Target recognition by a nanobody: a case study in substitutions

The target is the DeoR-like transcriptional repressor C-terminal sensor domain-containing protein from Enterobacteriaceae.

Target sequence: MKRSIAQAAVELVKPGHRIILDSGTTTFEIARMLRQHTDVIAMTNGMNVANALLEAEGVELLMTGGHLRRQSQSFYGDRAEQSLQNYHFDLLFLGVDAIDLDRGEYA

Starting nanobody, numbered sequentially along the chain: QVQLVESGGGLVQPGRSLRLSCAASGYNLSNALVAWYRQAPGKQRELVASIIPGVRNYYADSVKGRFTISRDNGKNTVYLQMNSLKPEDTAVYYCNVPFAGYWGQGTQVTVSS

The predicted pose of the binder on its target:
């Protein structure tokens, strides 16, 4: 039976892992599946991902700073990128929802 | 002001190689998360590869084993080495710093007889 991309990705997460989650729809599904995990530190720039993790008592949630991009409901900018610095991370989940350049969301 | 400039694209025959470069000005890439995306005509943009210090590089299944992402901090540049190119790799390739929100203008790669 073929499993979802999100299901396969979440199976890589182990206790003690520090992970990065962006704000994409696949990454949001990963976050929902992490609710059963324990001893995980997750950093995200997405309000959707952070909200999905509010009930995940075994996951320590870190939010990036930065400037809110309303269309994607996520934080961007130099401070958002700086939030990743000086942390050791084990896994990166960078979503498949590319920014749509035709909608004028340029920096 | 920040600019990301992709280069190294072109027209090549199937089976050949290209190396794309993403050079940054006004921004230091050395500790940044950097990604390559591509978009073929009529298709959604897709993530190809990403690199951040201390984390295993990511590759899409369609390019795994053929493409390699790397960085040269001395040149403030990230590379995408593309080996064994196939017609389905034809796309505009974009360099991006996802969490900073910077995109390059793209470089065309065309793989055709």
């Amino acid at each position: 039976m073929k499993r979802s991309i999100a299901q396969a990705a979440v199976e890589l997460v182990k206790p003690g892992h520090r992970i990065i989650l962006d704000s994409g729809t696949t990454t949001f599904e990963i976050a929902r599946m992490l609710r059963q995990h324990t001893d995980v530190i997750a950093m995200t720039n997405g309000m959707n991902v952070a909200n999905a993790l509010l009930e995940a008592e075994g996951v320590e949630l870190l939010m990036t700073g930065g400037h809110l991009r309303r269309q994607s409901q996520s934080f961007y900018g130099d401070r958002a990128e700086q939030s990743l610095q000086n942390y050791h991370f084990d896994l990166l989940f960078l979503g498949v929802d590319a920014i749509d350049l035709d909608r004028g969301e340029y920096a | 002001q920040v600019q990301l400039v992709e280069s190294g694209g072109g027209l090549v025959q199937p089976g050949r190689s290209l190396r794309l470069s993403c050079a940054a000005s006004g921004y230091n890439l050395s500790n940044a998360l950097v990604a390559w995306y591509r978009q073929a005509p009529g298709k959604q943009r897709e993530l190809v590869a990403s690199i951040i210090p201390g984390v295993r590089n990511y590759y899409a299944d369609s390019v795994k084993g053929r493409f390699t992402i790397s960085r040269d901090n001395g040149k403030n540049t990230v590379y995408l080495q593309m080996n064994s190119l196939k017609p389905e790799d034809t796309a505009v390739y974009y360099c991006n710093v996802p969490f900073a929100g910077y995109w390059g203008q793209g470089t065309q790669v065309t793989v055709s007889s």

Every structure and every outcome described here is computed; none has been measured.

1. If p.Ile52Thr + p.Asn57Tyr is introduced in CDR2, the predicted verdict for binding is improvement. In the starting design, Ile52 rests against the target's Leu84, and Asn57 has no steady partner. Thr52 now meets target Phe89, while Tyr57 forms a backbone-to-backbone hydrogen bond with target Glu105. The modelled pose also shifts, and the binder's Tyr27 gains hydrogen bonds to Glu81 and to the backbone of Gly77. The gain may owe as much to this resettling as to either new side chain. Both substitutions enter the template.

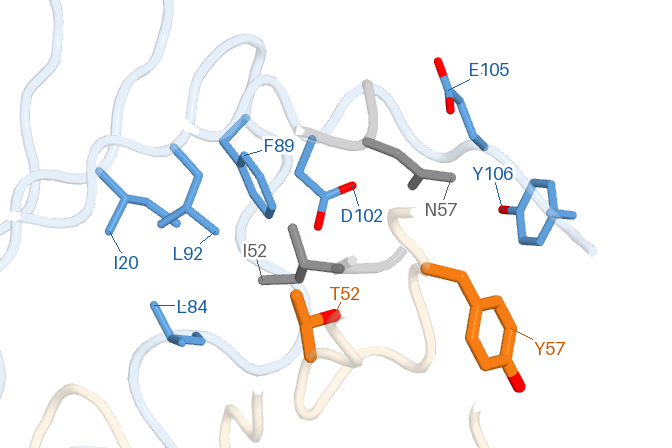
Close-up of p.Ile52Thr + p.Asn57Tyr near target residues Leu84, Phe89 and Glu105, with the old side chains in gray, the new ones in orange and the target's residues in blue. Dashes in these pictures mark polar contacts in a single prediction; the text follows the consensus of the predictions, so the two can differ.

2. The p.Tyr27His + p.Gly101Thr substitution, in CDR1 and CDR3, is predicted to reduce affinity for the target. Tyr27 lies against target Tyr76, Gly77 and Glu81, and hydrogen-bonds to Glu81 and the Gly77 backbone. His27 keeps a hydrogen bond to Glu81 and adds one to Asp78, but loses the rest. Thr101 gains contact with target Arg69 and Tyr76, where Gly101 only grazes Arg69. Histidine's smaller ring probably covers less of this surface, though the paired change and a shifted pose blur the cause. The template stands.

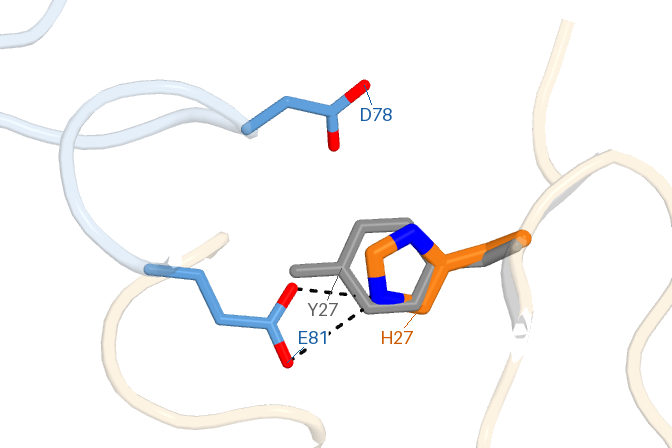
Close-up of p.Tyr27His beside target residues Asp78 and Glu81, with the old binder laid onto the new pose.

3. Per the modelling, p.Gly101Arg + p.Tyr102Phe, neighbours in CDR3, appears to boost binding. Gly101 hardly meets the target, whereas Arg101 hydrogen-bonds to target Ser23 and lies along Ser72, despite sitting near the like-charged Arg69. Tyr102 touches Arg69; Phe102 has no steady contact in this pose. The contacts do not settle which substitution matters. Both are carried forward.

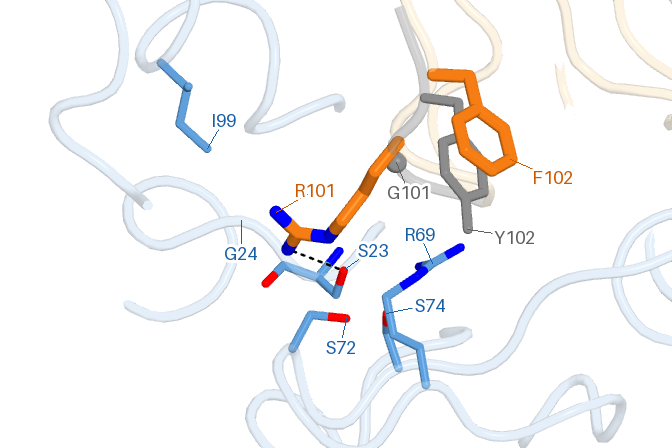
Close-up of p.Gly101Arg + p.Tyr102Phe near target residues Ser23, Arg69 and Ser72.

4. The p.Gly54Ser + p.Pro98Lys variant — a predicted drop; it is expected to bind the target far worse. Gly54, in CDR2, merely brushes target Gln85, while Pro98, in CDR3, nestles against target Leu94. The model cannot place the variant reliably, so its new contacts are unknown. A charged lysine is plausibly a poor replacement for proline beside a greasy leucine, but the pair is not separated. Neither substitution is kept.

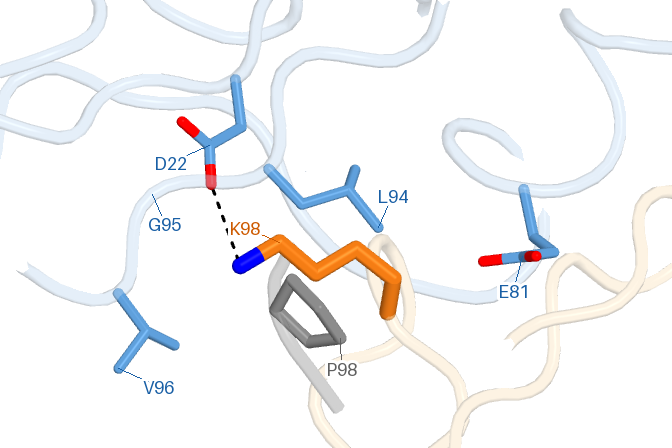
Close-up of p.Pro98Lys near target residues Glu81, Leu94 and Val96.

5. With p.Asn28Thr + p.Ala32Ser, both in CDR1, the binder is predicted to hold the target about as firmly. Residue 28 grazes target Asp78 before and after, and residue 32 stays against target Glu81. Each exchange swaps one small, uncharged side chain for another, which probably explains why little changes. The template is retained.

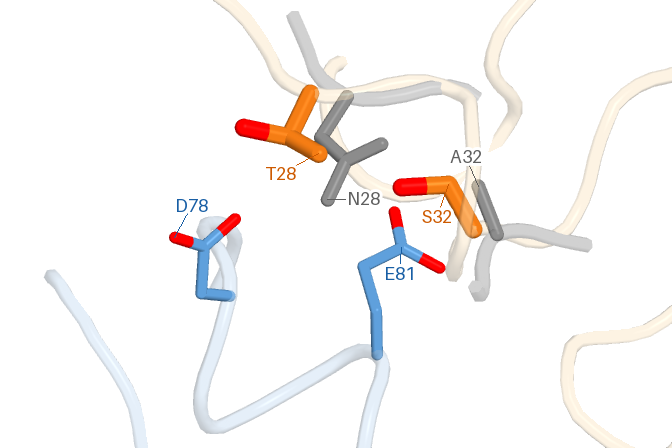
Close-up of p.Asn28Thr + p.Ala32Ser near target residues Asp78 and Glu81.

6. If p.Val55Ser + p.Ala100Gly is introduced, in CDR2 and CDR3, the expected verdict for binding is improvement. Residue 55 has no steady target contact in either form. At residue 100, the backbone hydrogen bond to target Arg69 is joined by one to Ser72. Nearby, Phe99 gains contact with target Tyr76, Phe102 reaches Arg69, and Arg101 trades its bond to Ser23 for a backbone one to Arg69. Losing the alanine methyl may let CDR3 settle more closely. Both substitutions enter the template.

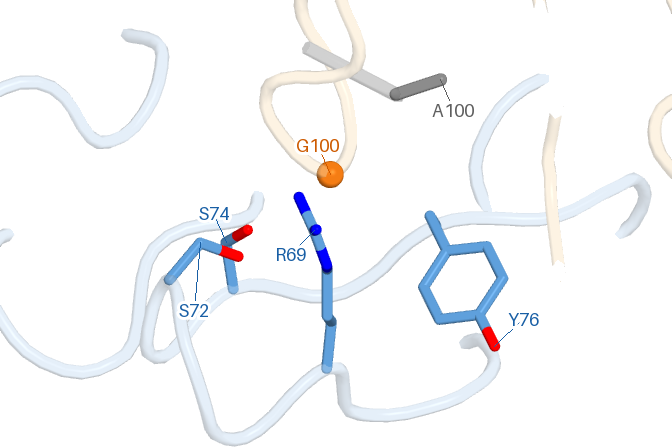
Close-up of p.Ala100Gly near target residues Arg69, Ser72 and Tyr76.

7. The p.Arg56Tyr + p.Phe102Thr substitution is predicted to reduce affinity for the target greatly. In CDR2, the Arg56 side chain hydrogen-bonds to the backbone of target Leu101 and lies against Leu101 and Tyr106. In CDR3, Phe102 covers target Arg69 and Tyr76. Neither replacement finds a steady partner, and the pose moves. Threonine is probably too small to stand in for the phenylalanine ring, but the damage cannot be divided between the two sites. The template stands.

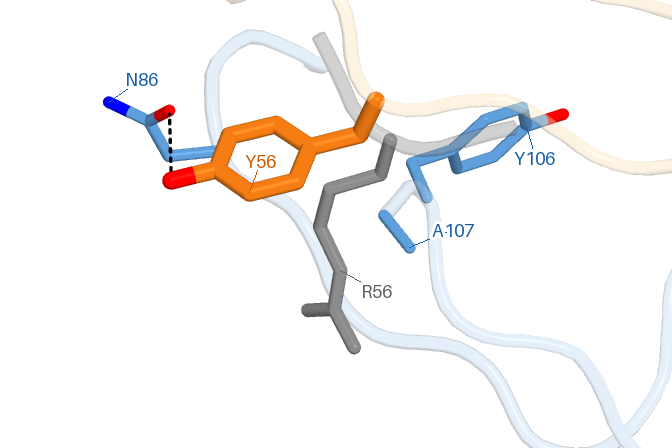
Close-up of p.Arg56Tyr near target residues Asn86, Tyr106 and Ala107, with the old binder laid onto the new pose.

8. Per the modelling, p.Phe99Thr + p.Phe102Asp, both in CDR3, appears to compromise binding severely. Phe99 is enclosed by target Asn45, Thr64, Tyr76, Ala80, Glu81 and Leu84, while Phe102 covers Arg69 and Tyr76. No dependable pose emerges for the variant. Two aromatic side chains give way to smaller, polar ones, a likely loss of hydrophobic contact. The template is unchanged.

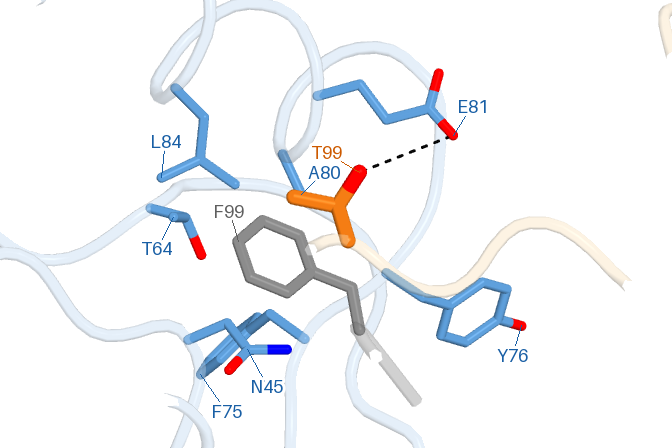
Close-up of p.Phe99Thr among target residues Asn45, Thr64, Tyr76, Ala80 and Leu84.

9. The p.Asn28Asp + p.Leu33Trp variant — a predicted drop; it is expected to bind the target worse. In CDR1, Leu33 sits against target Leu84 and Leu92 and makes a backbone hydrogen bond to Glu81. Trp33 keeps all of this and also reaches Asp22 and Leu94. More contact, then, does not bring a better prediction. Asp28 places a negative charge near target Asp78, and that repulsion may contribute, although the tryptophan could equally be at fault. Neither change is retained.

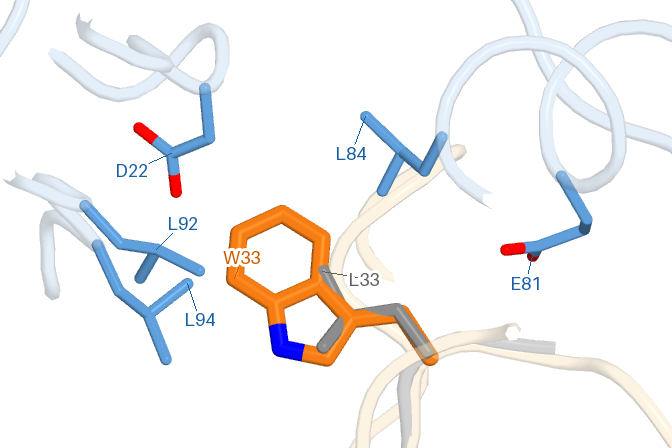
Close-up of p.Leu33Trp near target residues Asp22, Glu81, Leu84, Leu92 and Leu94.

10. With p.Ala35Val + p.Tyr58Phe, the binder is predicted to hold the target about as firmly. Residue 35, in CDR1, goes from no steady contact to a faint touch on target Leu94. Tyr58, in CDR2, lies against target Ile99 and Tyr106; Phe58 loses both as steady contacts. Meanwhile Arg101 regains a hydrogen bond to Ser23. The contacts do not clearly explain the even result. The template is retained.

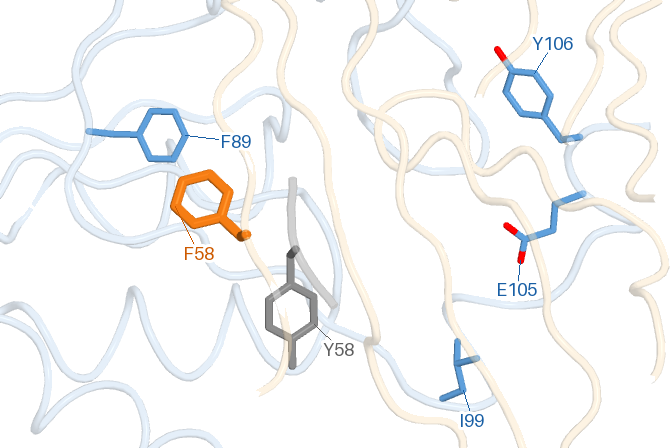
Close-up of p.Tyr58Phe near target residues Phe89, Ile99 and Tyr106.

11. If p.Tyr57Asn + p.Arg101Leu is introduced, in CDR2 and CDR3, the predicted verdict for binding is marked impairment. Tyr57 rests on target Ala107, while Asn57 only skims the stretch from Gly104 to Ala107. Arg101 has a backbone hydrogen bond to target Arg69 and contact with Ser72; Leu101 instead lies against Arg69, Ser74 and Tyr76. Tyr27 also loses its bond to the Gly77 backbone. Greasy leucine may suit the charged Arg69 poorly, but the asparagine could share the blame. The template stands.

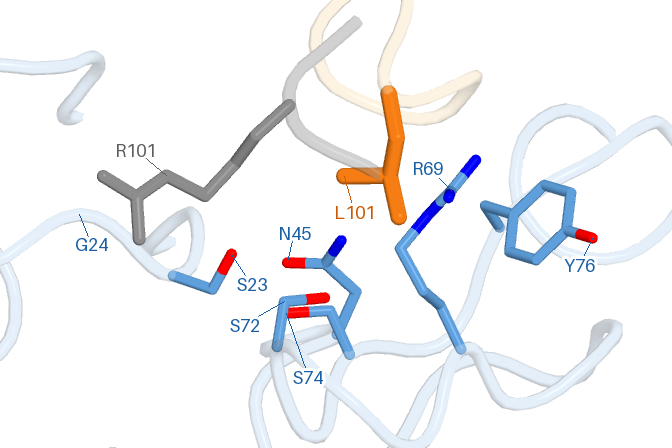
Close-up of p.Arg101Leu near target residues Arg69, Ser72, Ser74 and Tyr76.

12. The p.Ser55Thr + p.Arg101Gly substitution is predicted to be roughly neutral with respect to affinity for the target. Residue 55, in CDR2, lacks a steady target contact either way. Gly101, in CDR3, gives up Ser72 but keeps the hydrogen bond to target Arg69. That bond comes from the binder's backbone, so it does not require the arginine side chain, a likely reason the loss is tolerated. Neither change is adopted.

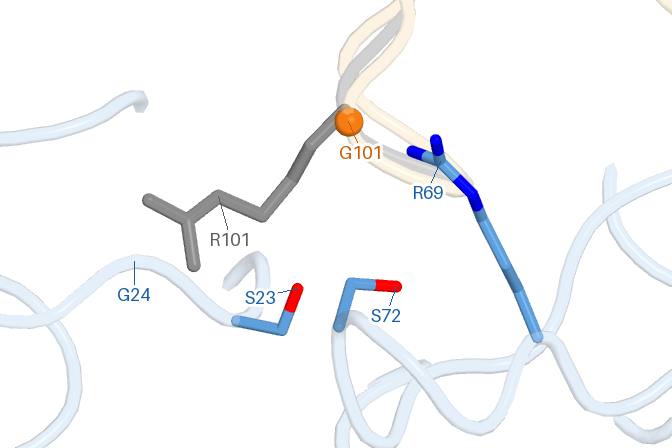
Close-up of p.Arg101Gly near target residues Ser23, Arg69 and Ser72.

13. Per the modelling, p.Leu33Phe + p.Arg56Leu appears to compromise binding severely. Leu33 is the CDR1 residue between target Leu84 and Leu92, with its backbone bonded to Glu81; Arg56 is the CDR2 residue holding the Leu101 backbone and flanking Tyr106. The variant has no trustworthy pose. Leucine at 56 cannot replace arginine's side-chain hydrogen bond, a probable cost, but the effect of Phe33 remains entangled with it. The template is unchanged.

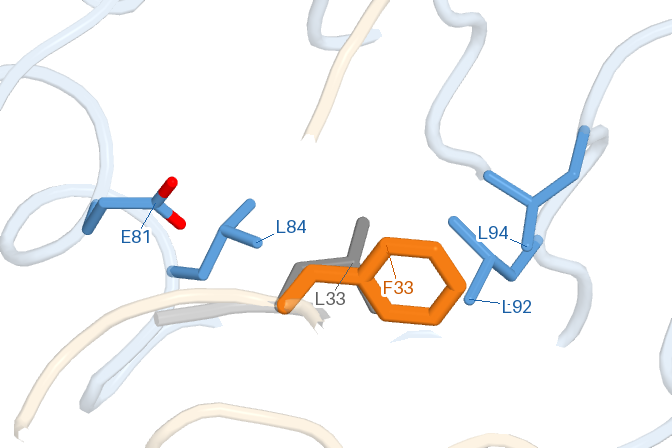
Close-up of p.Leu33Phe near target residues Glu81, Leu84, Leu92 and Leu94, with the variant laid onto the earlier design's pose.

14. The p.Tyr27Phe + p.Gly54Ala variant — a predicted drop; it is expected to bind the target far worse. Phe27, in CDR1, still touches target Tyr76 but loses Gly77 and Glu81, including the hydrogen bonds to the Gly77 backbone and to Glu81. Ala54, in CDR2, loses only a faint touch on Gln85. Phenylalanine lacks tyrosine's hydroxyl, so the missing hydrogen bonds are a likely cause, though not an isolated one. Neither substitution is kept.

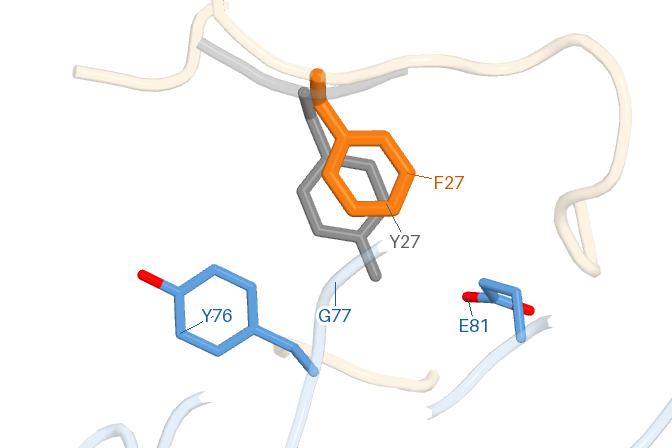
Close-up of p.Tyr27Phe near target residues Tyr76, Gly77 and Glu81.

15. With p.Arg56Pro + p.Tyr58Ser, both in CDR2, the binder is predicted to hold the target far less firmly. Arg56 gives up target Leu101 and Tyr106, and Pro56 lands on Phe89 instead. Tyr58 leaves Ile99 and Tyr106, and Ser58 just grazes Leu92. The pose shifts, and a new hydrogen bond from Ser55 to the Phe89 backbone does not rescue the prediction. Proline and serine probably offer too little reach and surface here. The template is retained.

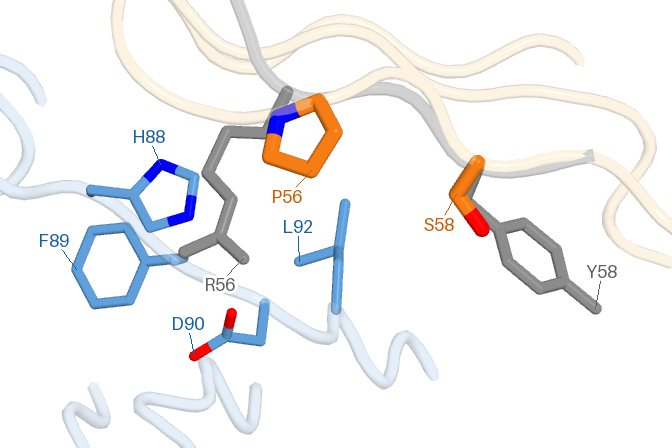
Close-up of p.Arg56Pro + p.Tyr58Ser near target residues His88, Phe89 and Leu92, with the old binder laid onto the new pose.

16. If p.Leu33Ser + p.Thr52Gln is introduced, in CDR1 and CDR2, the expected verdict for binding is marked impairment. Ser33 keeps the backbone hydrogen bond to target Glu81 but abandons Leu84 and Leu92. Gln52 lies against Leu92, where Thr52 only brushes Phe89 and Leu92. Small, polar serine is a plausible misfit between two leucines, although glutamine and a shifted pose may also contribute. The template stands.

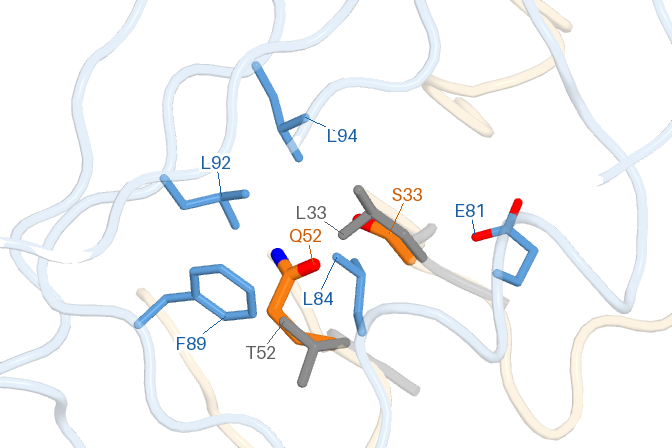
Close-up of p.Leu33Ser + p.Thr52Gln near target residues Glu81, Leu84, Phe89 and Leu92.

17. The p.Phe99Tyr + p.Arg101Leu substitution, in CDR3, is predicted to reduce affinity for the target greatly. Phe99 begins enclosed by target residues including Thr64, Ala80 and Leu84, and Arg101 begins beside Arg69 and Ser72. The variant has no dependable pose to show what replaces these contacts. Tyrosine's added hydroxyl may fit poorly in Phe99's enclosed site, but Leu101 could be responsible instead. Neither change is adopted.

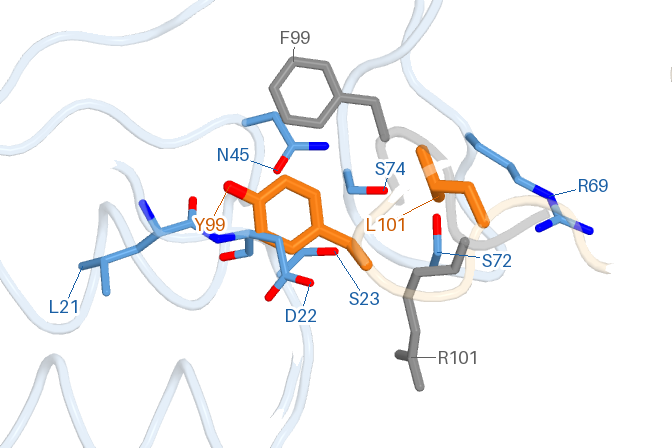
Close-up of p.Phe99Tyr + p.Arg101Leu near target residues Asp22, Asn45, Arg69 and Ser72, with the variant laid onto the earlier design's pose.

18. Per the modelling, p.Tyr57Phe + p.Tyr58Ile, adjacent in CDR2, appears to be about neutral. Phe57 moves from target Ala107 to Tyr106, while Ile58 exchanges Ile99 and Tyr106 for Leu101. Both new side chains remain bulky and hydrophobic, which probably preserves enough contact. The template is unchanged.

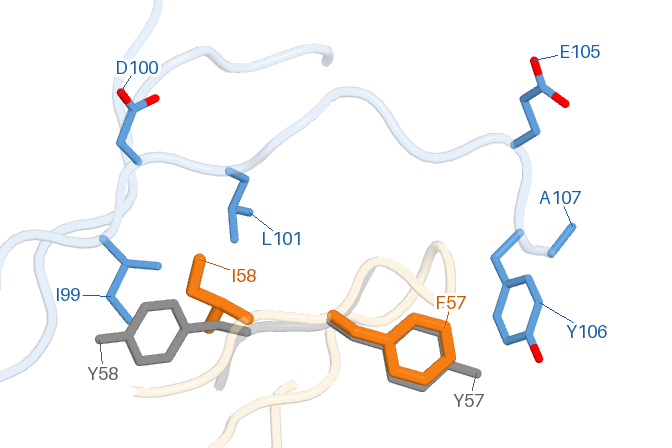
Close-up of p.Tyr57Phe + p.Tyr58Ile near target residues Ile99, Leu101, Tyr106 and Ala107.

The overall best is therefore the template left by the sixth variant. It carries Thr52, Ser55, Tyr57, Gly100, Arg101 and Phe102, and is predicted to bind far better than the starting design, with moderate confidence in its interface.

Best nanobody: QVQLVESGGGLVQPGRSLRLSCAASGYNLSNALVAWYRQAPGKQRELVASITPGSRYYYADSVKGRFTISRDNGKNTVYLQMNSLKPEDTAVYYCNVPFGRFWGQGTQVTVSS

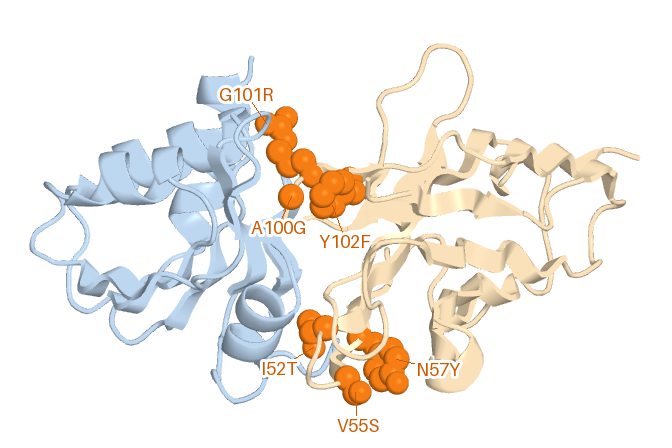
The whole final complex, with the target in pale blue, the binder in pale orange and the side chains that differ from the start as orange spheres.

What this target wants from a binder, as far as the predictions favor anything, is a hydrophobic centre framed by well-placed hydrogen bonds. Phe99 is the core of CDR3, enclosed by target residues from Asn45 to Leu84; the pairs that replace it with threonine or tyrosine both fare far worse. Leu33 suits target Leu84 and Leu92, and pairs carrying tryptophan, phenylalanine or serine there all lose ground. Tyr27 appears to need both its ring and its hydroxyl, since neither histidine nor phenylalanine keeps all its contacts.

At position 56, the predictions favor arginine, which reaches the backbone of target Leu101; tyrosine, leucine and proline each appear in a much weaker pair. Position 102 favors an aromatic side chain over threonine or aspartate. Positions 57 and 58 accept other bulky hydrophobic residues, but asparagine at 57 and serine at 58 occur in poor pairs. Position 101 tolerates arginine or glycine, while leucine there is best avoided. Glycine at 100 accompanies a gain, as does serine at 55, where threonine serves about equally well.

It also seems wise to avoid lysine at 98, beside target Leu94, and added negative charge near target Asp78. Because substitutions were made in pairs, each of these lessons is a strong hint at most, and extra contact alone is no guarantee of a better prediction.